Nanobody variants against a bacterial four helix bundle protein

The starting design is a nanobody (VHH) that sits against the helices of a bacterial four helix bundle protein, using both its CDR loops and part of its framework. Every structure and outcome here is computed: a prediction of the interface, not an assay, decides how each variant fares.

Target sequence: MSNNIIRDKSYKFALRIVKMYKYIVEEKKEYVLAKQLLRSGTSIGANVEEACAGQSKKDFISKLSIAQKESFETKYWLRLLKDSGIVEQRFVDSMLEDCEELIKIITKILVTTKANVK

Starting design: QVQLVESGGALVQPGGSLRLSCAASGFTVSDYDMRWYRQAPGKEREWVATIFDGSDVTAYEDSVKGRFTISRDDARNTVYLQMNSLKPEDTAVYYCAKEDGSYDFGTRTQSWGQGTQVTVSS

Numbering is sequential along each chain and follows no antibody scheme. In CDR1, binder Asp33 forms a salt bridge with target Lys9, and binder Arg35 forms one with target Glu101. In CDR2, Phe52 lies against target Ile5, Lys9, Glu101 and Ile105. In CDR3, Phe105 covers target Lys19, Met20, Tyr23 and Phe91, while Arg108 faces target Glu97, Asp98 and Glu101. From the framework, Tyr37 and Trp47 rest on target Glu97, and Asp62 pairs with target Lys104.

Each variant is made from the parent, the best design so far, and compared with it.

Variant 1. Binding with Phe52Tyr/Arg108His is predicted to worsen. Tyrosine adds a hydroxyl to a ring lying against target Ile5 and Ile105. Histidine is shorter than arginine and mostly neutral, so it probably cannot keep the salt bridges to target Glu97, Asp98 and Glu101. The variant has no reliable pose, and neither mutation can be singled out.

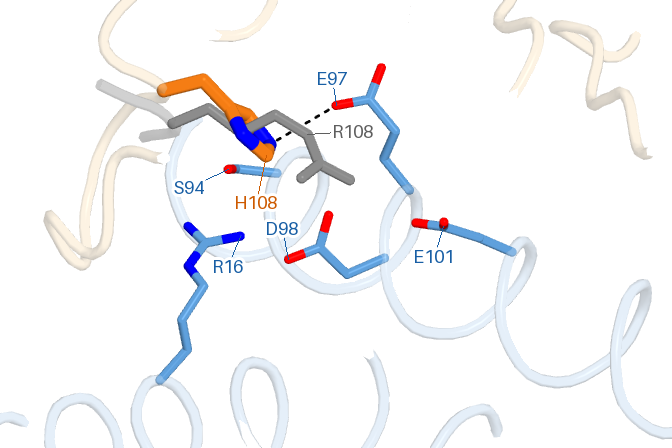
Arg108His beside target Arg16, Ser94, Glu97, Asp98 and Glu101, with the old side chain gray, the new one orange and the target residues blue. Here and below, any dashes link polar atoms that lie close in one sampled model; the text counts only contacts that most of the models share.

Variant 2. Following Ser55Asn/Arg108Tyr, the target is expected to be bound less well than by the parent. Binder Ser55 touches target Ile5, and asparagine puts a larger polar group there. Tyrosine at 108 offers bulk but no positive charge to the target's acidic patch. Lost charge pairing is a plausible cause, though the new contacts are uncertain.

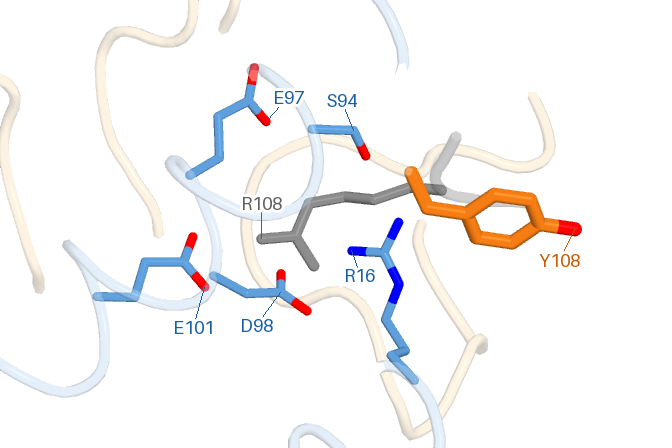
Arg108Tyr laid onto the parent's pose, near target Arg16, Ser94, Glu97, Asp98 and Glu101.

Variant 3. With Asp33Gly/Ser55Gly included, the binder is predicted to underperform the parent. The mutations remove the carboxylate that pairs with target Lys9 and the small side chain beside target Ile5. Glycines may also loosen CDR1 and CDR2, making the bound shape costlier to adopt. No dependable complex emerges to distinguish these explanations.

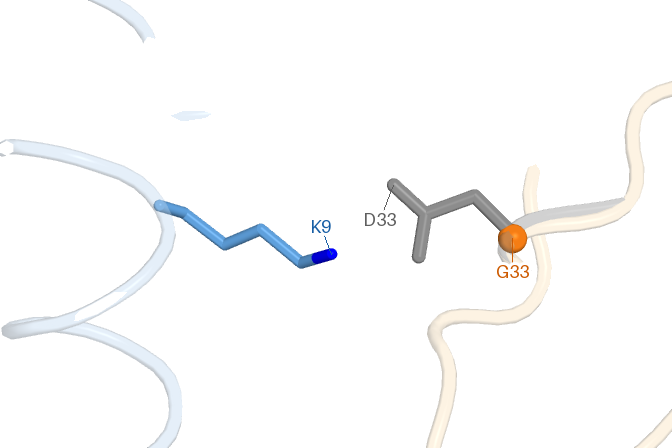
Asp33Gly laid onto the parent's pose, with target Lys9.

Variant 4. Modelled binding with Ser55Arg/Tyr103Phe worsens. In the parent, Ser55 meets target Ile5 and Tyr103 leans on target Lys12. Arginine brings a long, charged chain to a hydrophobic neighbour, while phenylalanine keeps the ring and drops the hydroxyl. The variant cannot be placed with confidence, and the old contacts do not reveal which change matters.

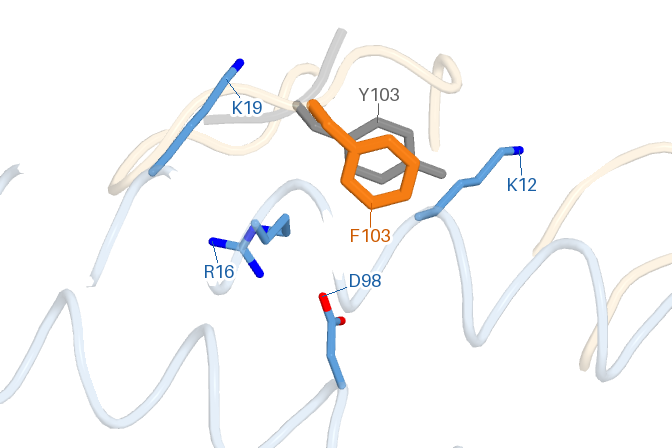
Tyr103Phe with target Lys12, Arg16, Lys19 and Asp98.

Variant 5. Following Phe52Met/Phe105Tyr, the predicted hold on the target is weaker than the parent's. Methionine replaces the flat ring beside target Ile5 and Ile105 with a flexible chain. Tyrosine brings a hydroxyl toward target Met20, Tyr23 and Phe91, where burial without a partner could be costly. Either could disturb the packing, but the new arrangement is unresolved.

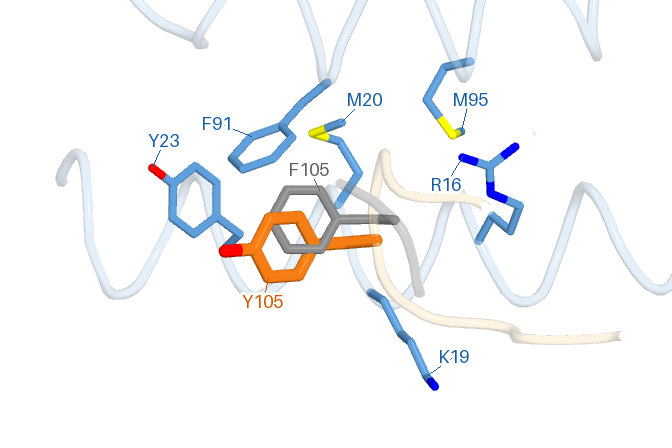
Phe105Tyr with target Arg16, Lys19, Met20, Tyr23, Phe91 and Met95.

Variant 6. As long as it carries Phe105Gln/Arg108Tyr, the binder is expected to trail the parent. Glutamine puts a polar amide where a ring covered target Met20, Tyr23 and Phe91, and tyrosine removes the charge facing target Glu97, Asp98 and Glu101. CDR3 may lose packing and charge pairing together, although no trustworthy pose confirms this.

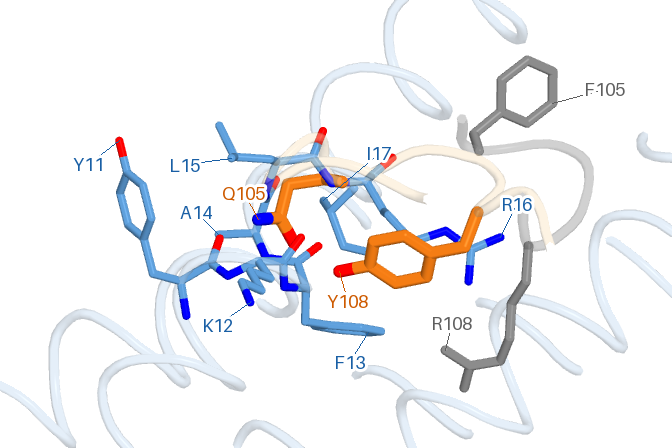
Phe105Gln/Arg108Tyr overlaid on the parent's pose, with target residues Tyr11 through Ile17.

Variant 7. Binding with Thr107Gln/Arg108Gln is computed to worsen. Binder Thr107 rests against target Arg90, and glutamine lengthens that side chain. At 108, glutamine can donate hydrogen bonds but cannot form salt bridges. The binding geometry is uncertain, but the result fits the idea that the acidic patch needs more than a polar partner.

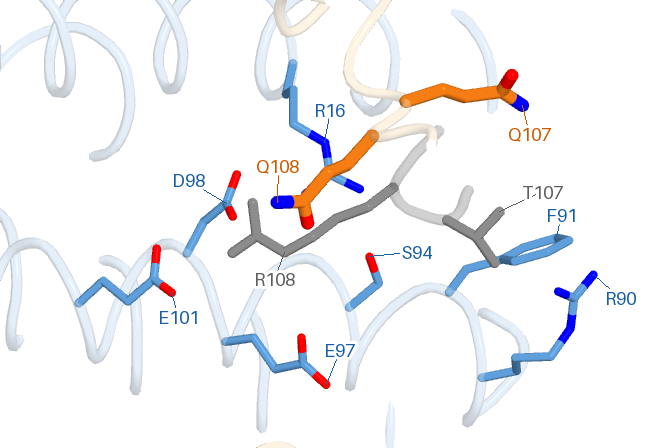
Thr107Gln/Arg108Gln overlaid on the parent's pose, near target Arg90, Phe91, Glu97, Asp98 and Glu101.

Variant 8. Following Arg35Gly/Thr107Ala, the target is predicted to be bound more weakly than by the parent. Glycine deletes the side chain that pairs with target Glu101, and alanine trims the one touching target Arg90. The salt bridge seems the likelier loss, but the mutations are not separated and the variant finds no convincing position.

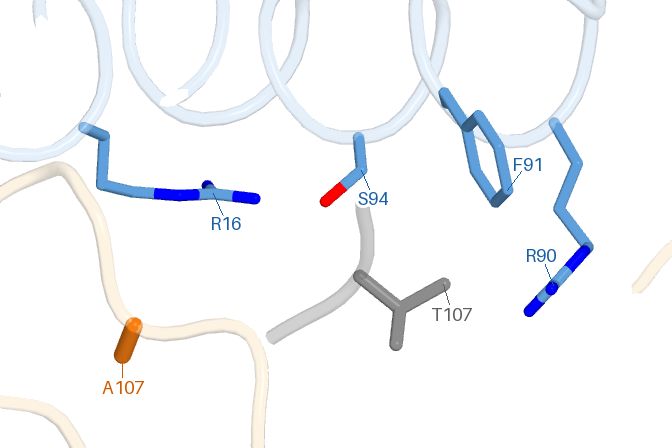
Thr107Ala laid onto the parent's pose, with target Arg16, Arg90, Phe91 and Ser94.

Variant 9. With Phe105Leu in place, the binder is expected to underperform the parent. Binder Phe105 spans target Lys19, Met20, Tyr23 and Phe91, and its backbone hydrogen bonds to target Arg16. Leucine's contacts cannot be assigned reliably. Because this mutation stands alone, it suggests that hydrophobicity is not enough and that the patch prefers a broad aromatic ring.

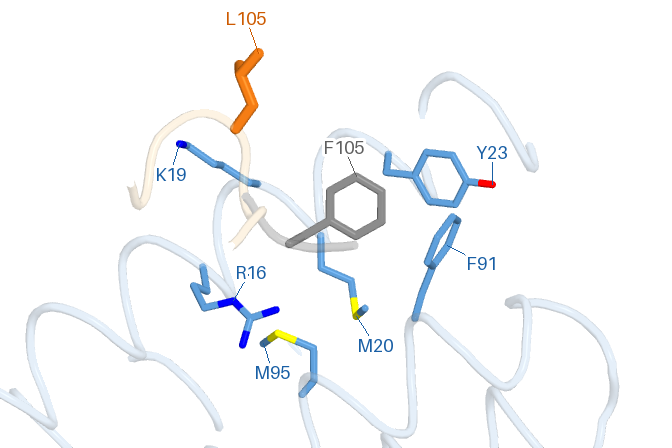
Phe105Leu laid onto the parent's pose, near target Lys19, Met20, Tyr23, Phe91 and Met95.

Variant 10. Predicted binding with Ala59Ser worsens. Binder Ala59 sits against target Lys104, and serine adds only a hydroxyl. That group may have to shed water without gaining a good hydrogen bond. Still, the variant lacks a credible pose, and the original contact does little to explain why so small a change matters.

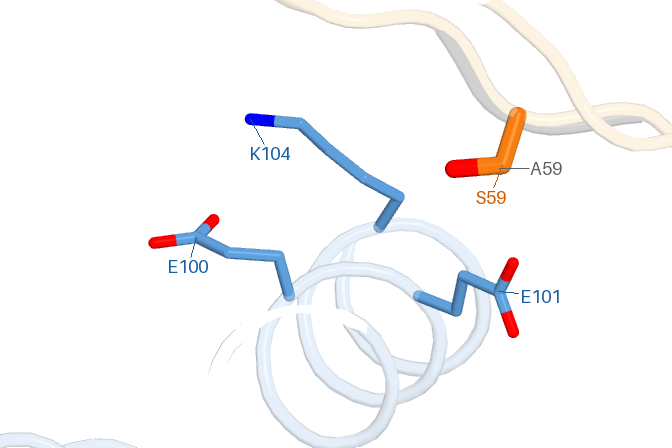
Ala59Ser overlaid on the parent's pose, with target Glu100, Glu101 and Lys104.

Variant 11. Following Asp33Tyr/Phe105Gln, the target is expected to be held less well than by the parent. Tyrosine cannot replace the charge that pairs with target Lys9, and glutamine is a poor match for target Met20, Tyr23 and Phe91. The new contacts are unknown, but the result agrees with the earlier losses involving binder positions 33 and 105.

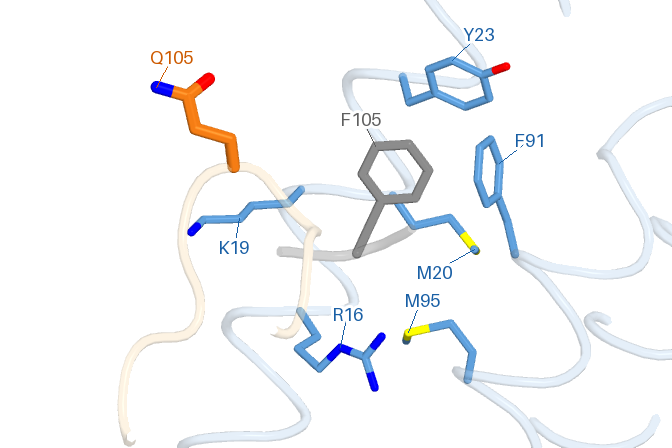
Phe105Gln overlaid on the parent's pose, near target Lys19, Met20, Tyr23, Phe91 and Met95.

Variant 12. As long as Ala59Ser/Asp104Asn is included, the binder is predicted to fall short of the parent. Binder Asp104 reaches target Arg16 through a backbone hydrogen bond, which asparagine could in principle keep, though it gives up a negative charge. No clear pose emerges. Ala59Ser is unfavorable by itself, so the effect of Asp104Asn remains open.

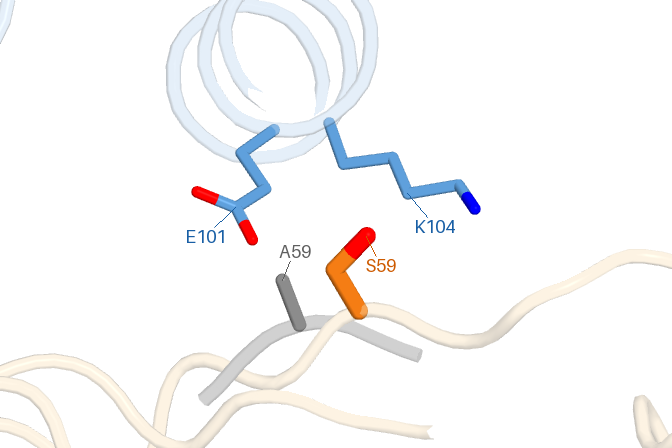
Ala59Ser with target Glu101 and Lys104.

Variant 13. Binding with Arg35Asn/Gly106Asp is expected to worsen. Asparagine lacks the reach and charge that link binder Arg35 to target Glu101. Binder Gly106 only grazes target Arg16, Arg90, Phe91 and Ser94, and aspartate would put a carboxylate near the hydrophobic Phe91. Either change could hurt, and the variant's placement is too uncertain to say which.

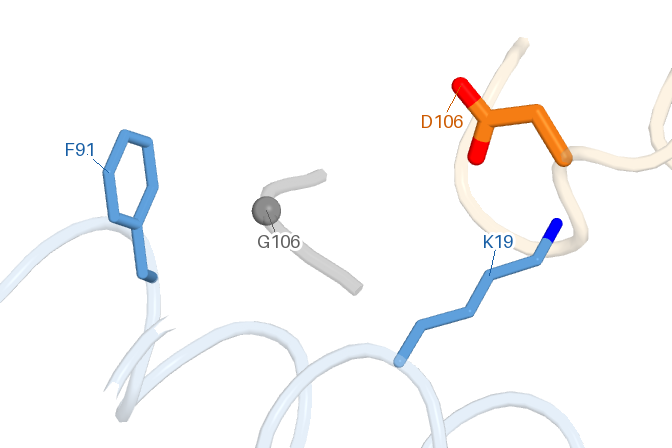
Gly106Asp laid onto the parent's pose, with target Lys19 and Phe91.

Variant 14. Following Asp53Glu/Thr107Pro, the target is predicted to be bound far better than by the parent. Binder Pro107 keeps threonine's contact with target Arg90 and adds packing against target Phe91. Its ring also restricts the backbone, which may steady CDR3. Binder Glu53 loses aspartate's salt bridge to target Lys9 and stays near the like charge of target Asp8. The contacts point toward proline, but neither mutation is tested alone. Both are carried forward in the new parent.

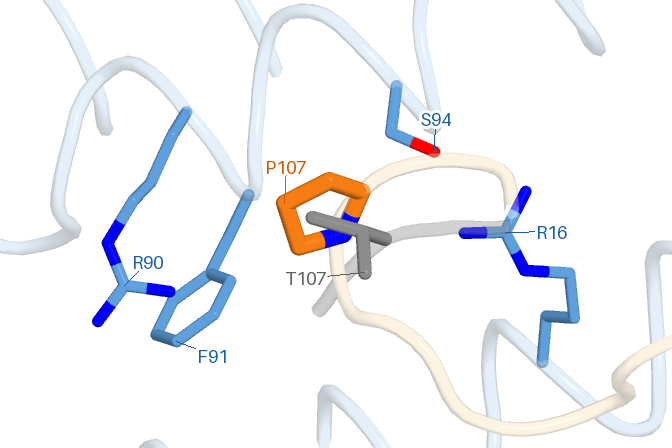
Thr107Pro with target Arg16, Arg90, Phe91 and Ser94.

Variant 15. With Ser102Met/Arg108Lys included, the binder is expected to underperform the parent. In this parent, Arg108 forms salt bridges with target Glu97 and Asp98 and a backbone hydrogen bond with target Ser94. Lysine keeps only the link to Asp98, suggesting that arginine's broad guanidinium matters beyond its charge. Binder Ser102 hardly reaches target Arg16, and methionine finds no lasting contact, though it may share the blame. Neither mutation is kept.

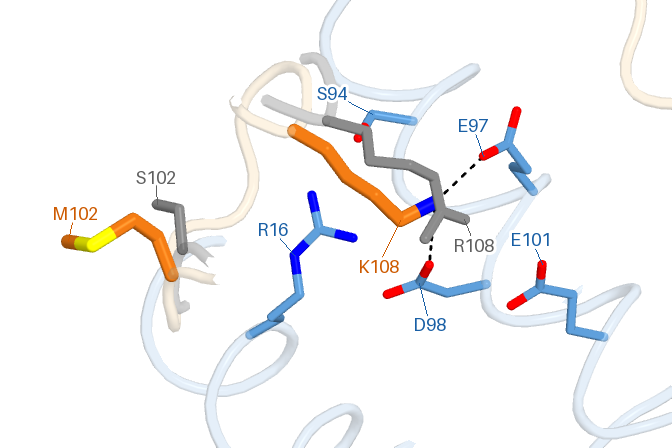
Ser102Met/Arg108Lys with target Arg16, Ser94, Glu97, Asp98 and Glu101.

Variant 16. Binding with Ser102Asp is predicted to improve. Serine only brushes target Arg16, and aspartate makes no persistent contact, so the benefit appears indirect. Nearby, binder Tyr103 gains packing against target Arg16, and binder Asp104 gains packing and a salt bridge with target Lys19. Aspartate may favor a different loop shape, or complement this lysine- and arginine-rich helix from a distance, as neutral methionine could not. This variant becomes the parent.

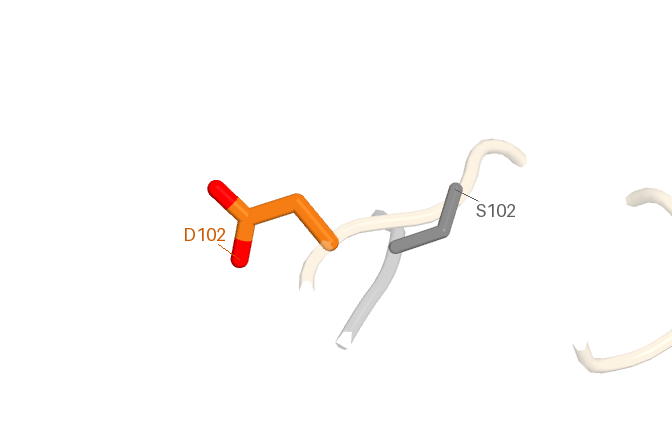
Ser102Asp, with no target residue close enough to be drawn.

Variant 17. Following Phe52Trp/Gly106Phe, the target is expected to be bound better than by the parent. Binder Trp52 keeps the packing against target Ile5, Lys9 and Ile105, extends it to Ile6 and Leu102, and hydrogen bonds to Glu101, as suits a larger ring system with an NH donor. Binder Phe106 trades glycine's backbone hydrogen bonds to target Arg16 and Ser94 for packing against target Lys19, Met20, Tyr23, Phe91 and Met95, largely the patch that binder Phe105 covered at the start. Elsewhere, binder Glu53 gains a salt bridge to target Lys9, binder Thr58 a backbone hydrogen bond to target Lys108, and binder Ala59 contact with target Ile105. Binder Ser55 leaves target Ile5, and binder Asp104 loses its backbone bond to target Arg16 and its packing against Lys19. Either ring could account for the gain, and both are carried forward.

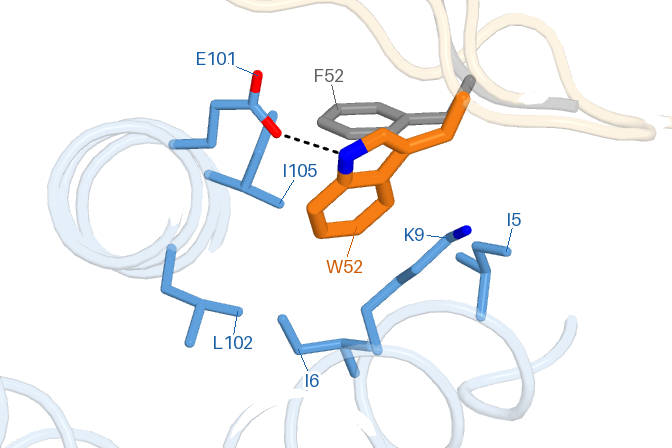
Phe52Trp with target Ile5, Ile6, Lys9, Glu101, Leu102 and Ile105.

Variant 18. As long as Arg108Tyr is included, the binder is predicted to fall far below the parent. Binder Arg108 pairs with target Glu97 and Asp98, makes a backbone hydrogen bond to target Ser94, and lies against target Arg16 despite their like charges. With tyrosine, no reliable complex is found. This variant isolates position 108, and lost charge pairing is the likeliest reason for the large drop. The parent stays.

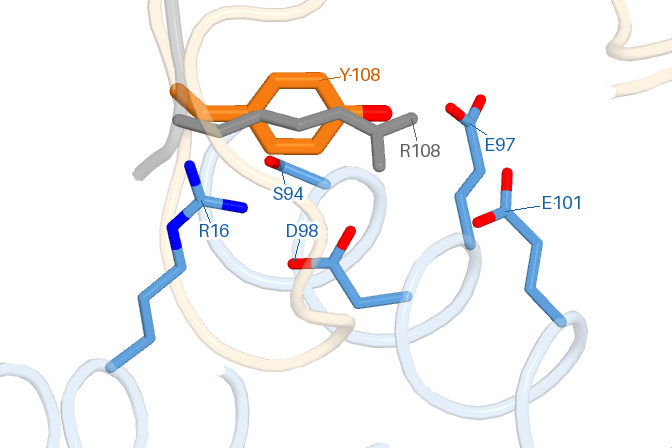
Arg108Tyr laid onto the parent's pose, near target Arg16, Ser94, Glu97, Asp98 and Glu101.

The best design overall is variant 17, which carries Phe52Trp/Asp53Glu/Ser102Asp/Gly106Phe/Thr107Pro. It is predicted to bind far better than the starting design, and its interface is modelled with confidence.

Final design: QVQLVESGGALVQPGGSLRLSCAASGFTVSDYDMRWYRQAPGKEREWVATIWEGSDVTAYEDSVKGRFTISRDDARNTVYLQMNSLKPEDTAVYYCAKEDGDYDFFPRTQSWGQGTQVTVSS

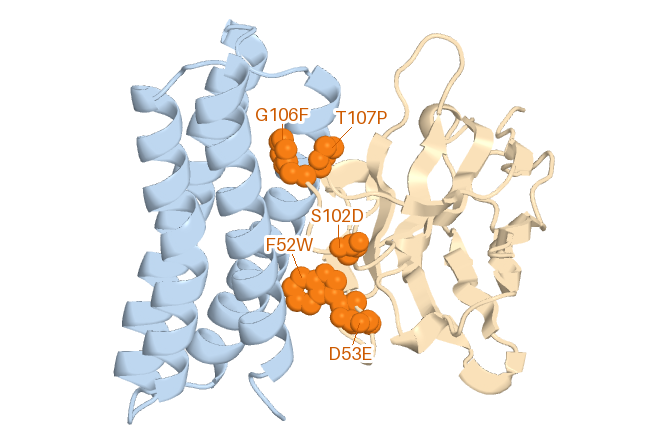
The whole final complex, with the target pale blue, the binder pale orange and the side chains that differ from the start as orange spheres.

Against this target, the predictions favor aromatic side chains on the hydrophobic patches. Binder Trp52 covers the one around target Ile5, Ile6, Leu102 and Ile105. Binder Phe106 covers the one around target Met20, Tyr23, Phe91 and Met95, with binder Pro107 alongside. Each arrives with another mutation, so their individual shares are inferred. The second patch seems to want phenylalanine, supplied from binder position 105 at the start and from 106 at the end.

The predictions also favor matched charges. The best supported is arginine at binder position 108, facing target Glu97 and Asp98, while binder Arg35 serves target Glu101. Acidic binder residues meet the target's basic ones: Asp33 pairs with Lys9, Glu53 with Lys9 and Lys12, Glu99 with Arg16, and Asp62 with Lys104. Aspartate at binder position 102 helps without a steady contact of its own.

The predictions argue most clearly against tyrosine at binder position 108, and every variant replacing that arginine fares worse, even the one with lysine. In the starting design they also disfavor leucine in place of Phe105 and serine in place of Ala59. On the weaker evidence of paired mutations, they discourage removing the charges at binder positions 33 and 35, or bringing polar or charged groups to the patch around target Phe91.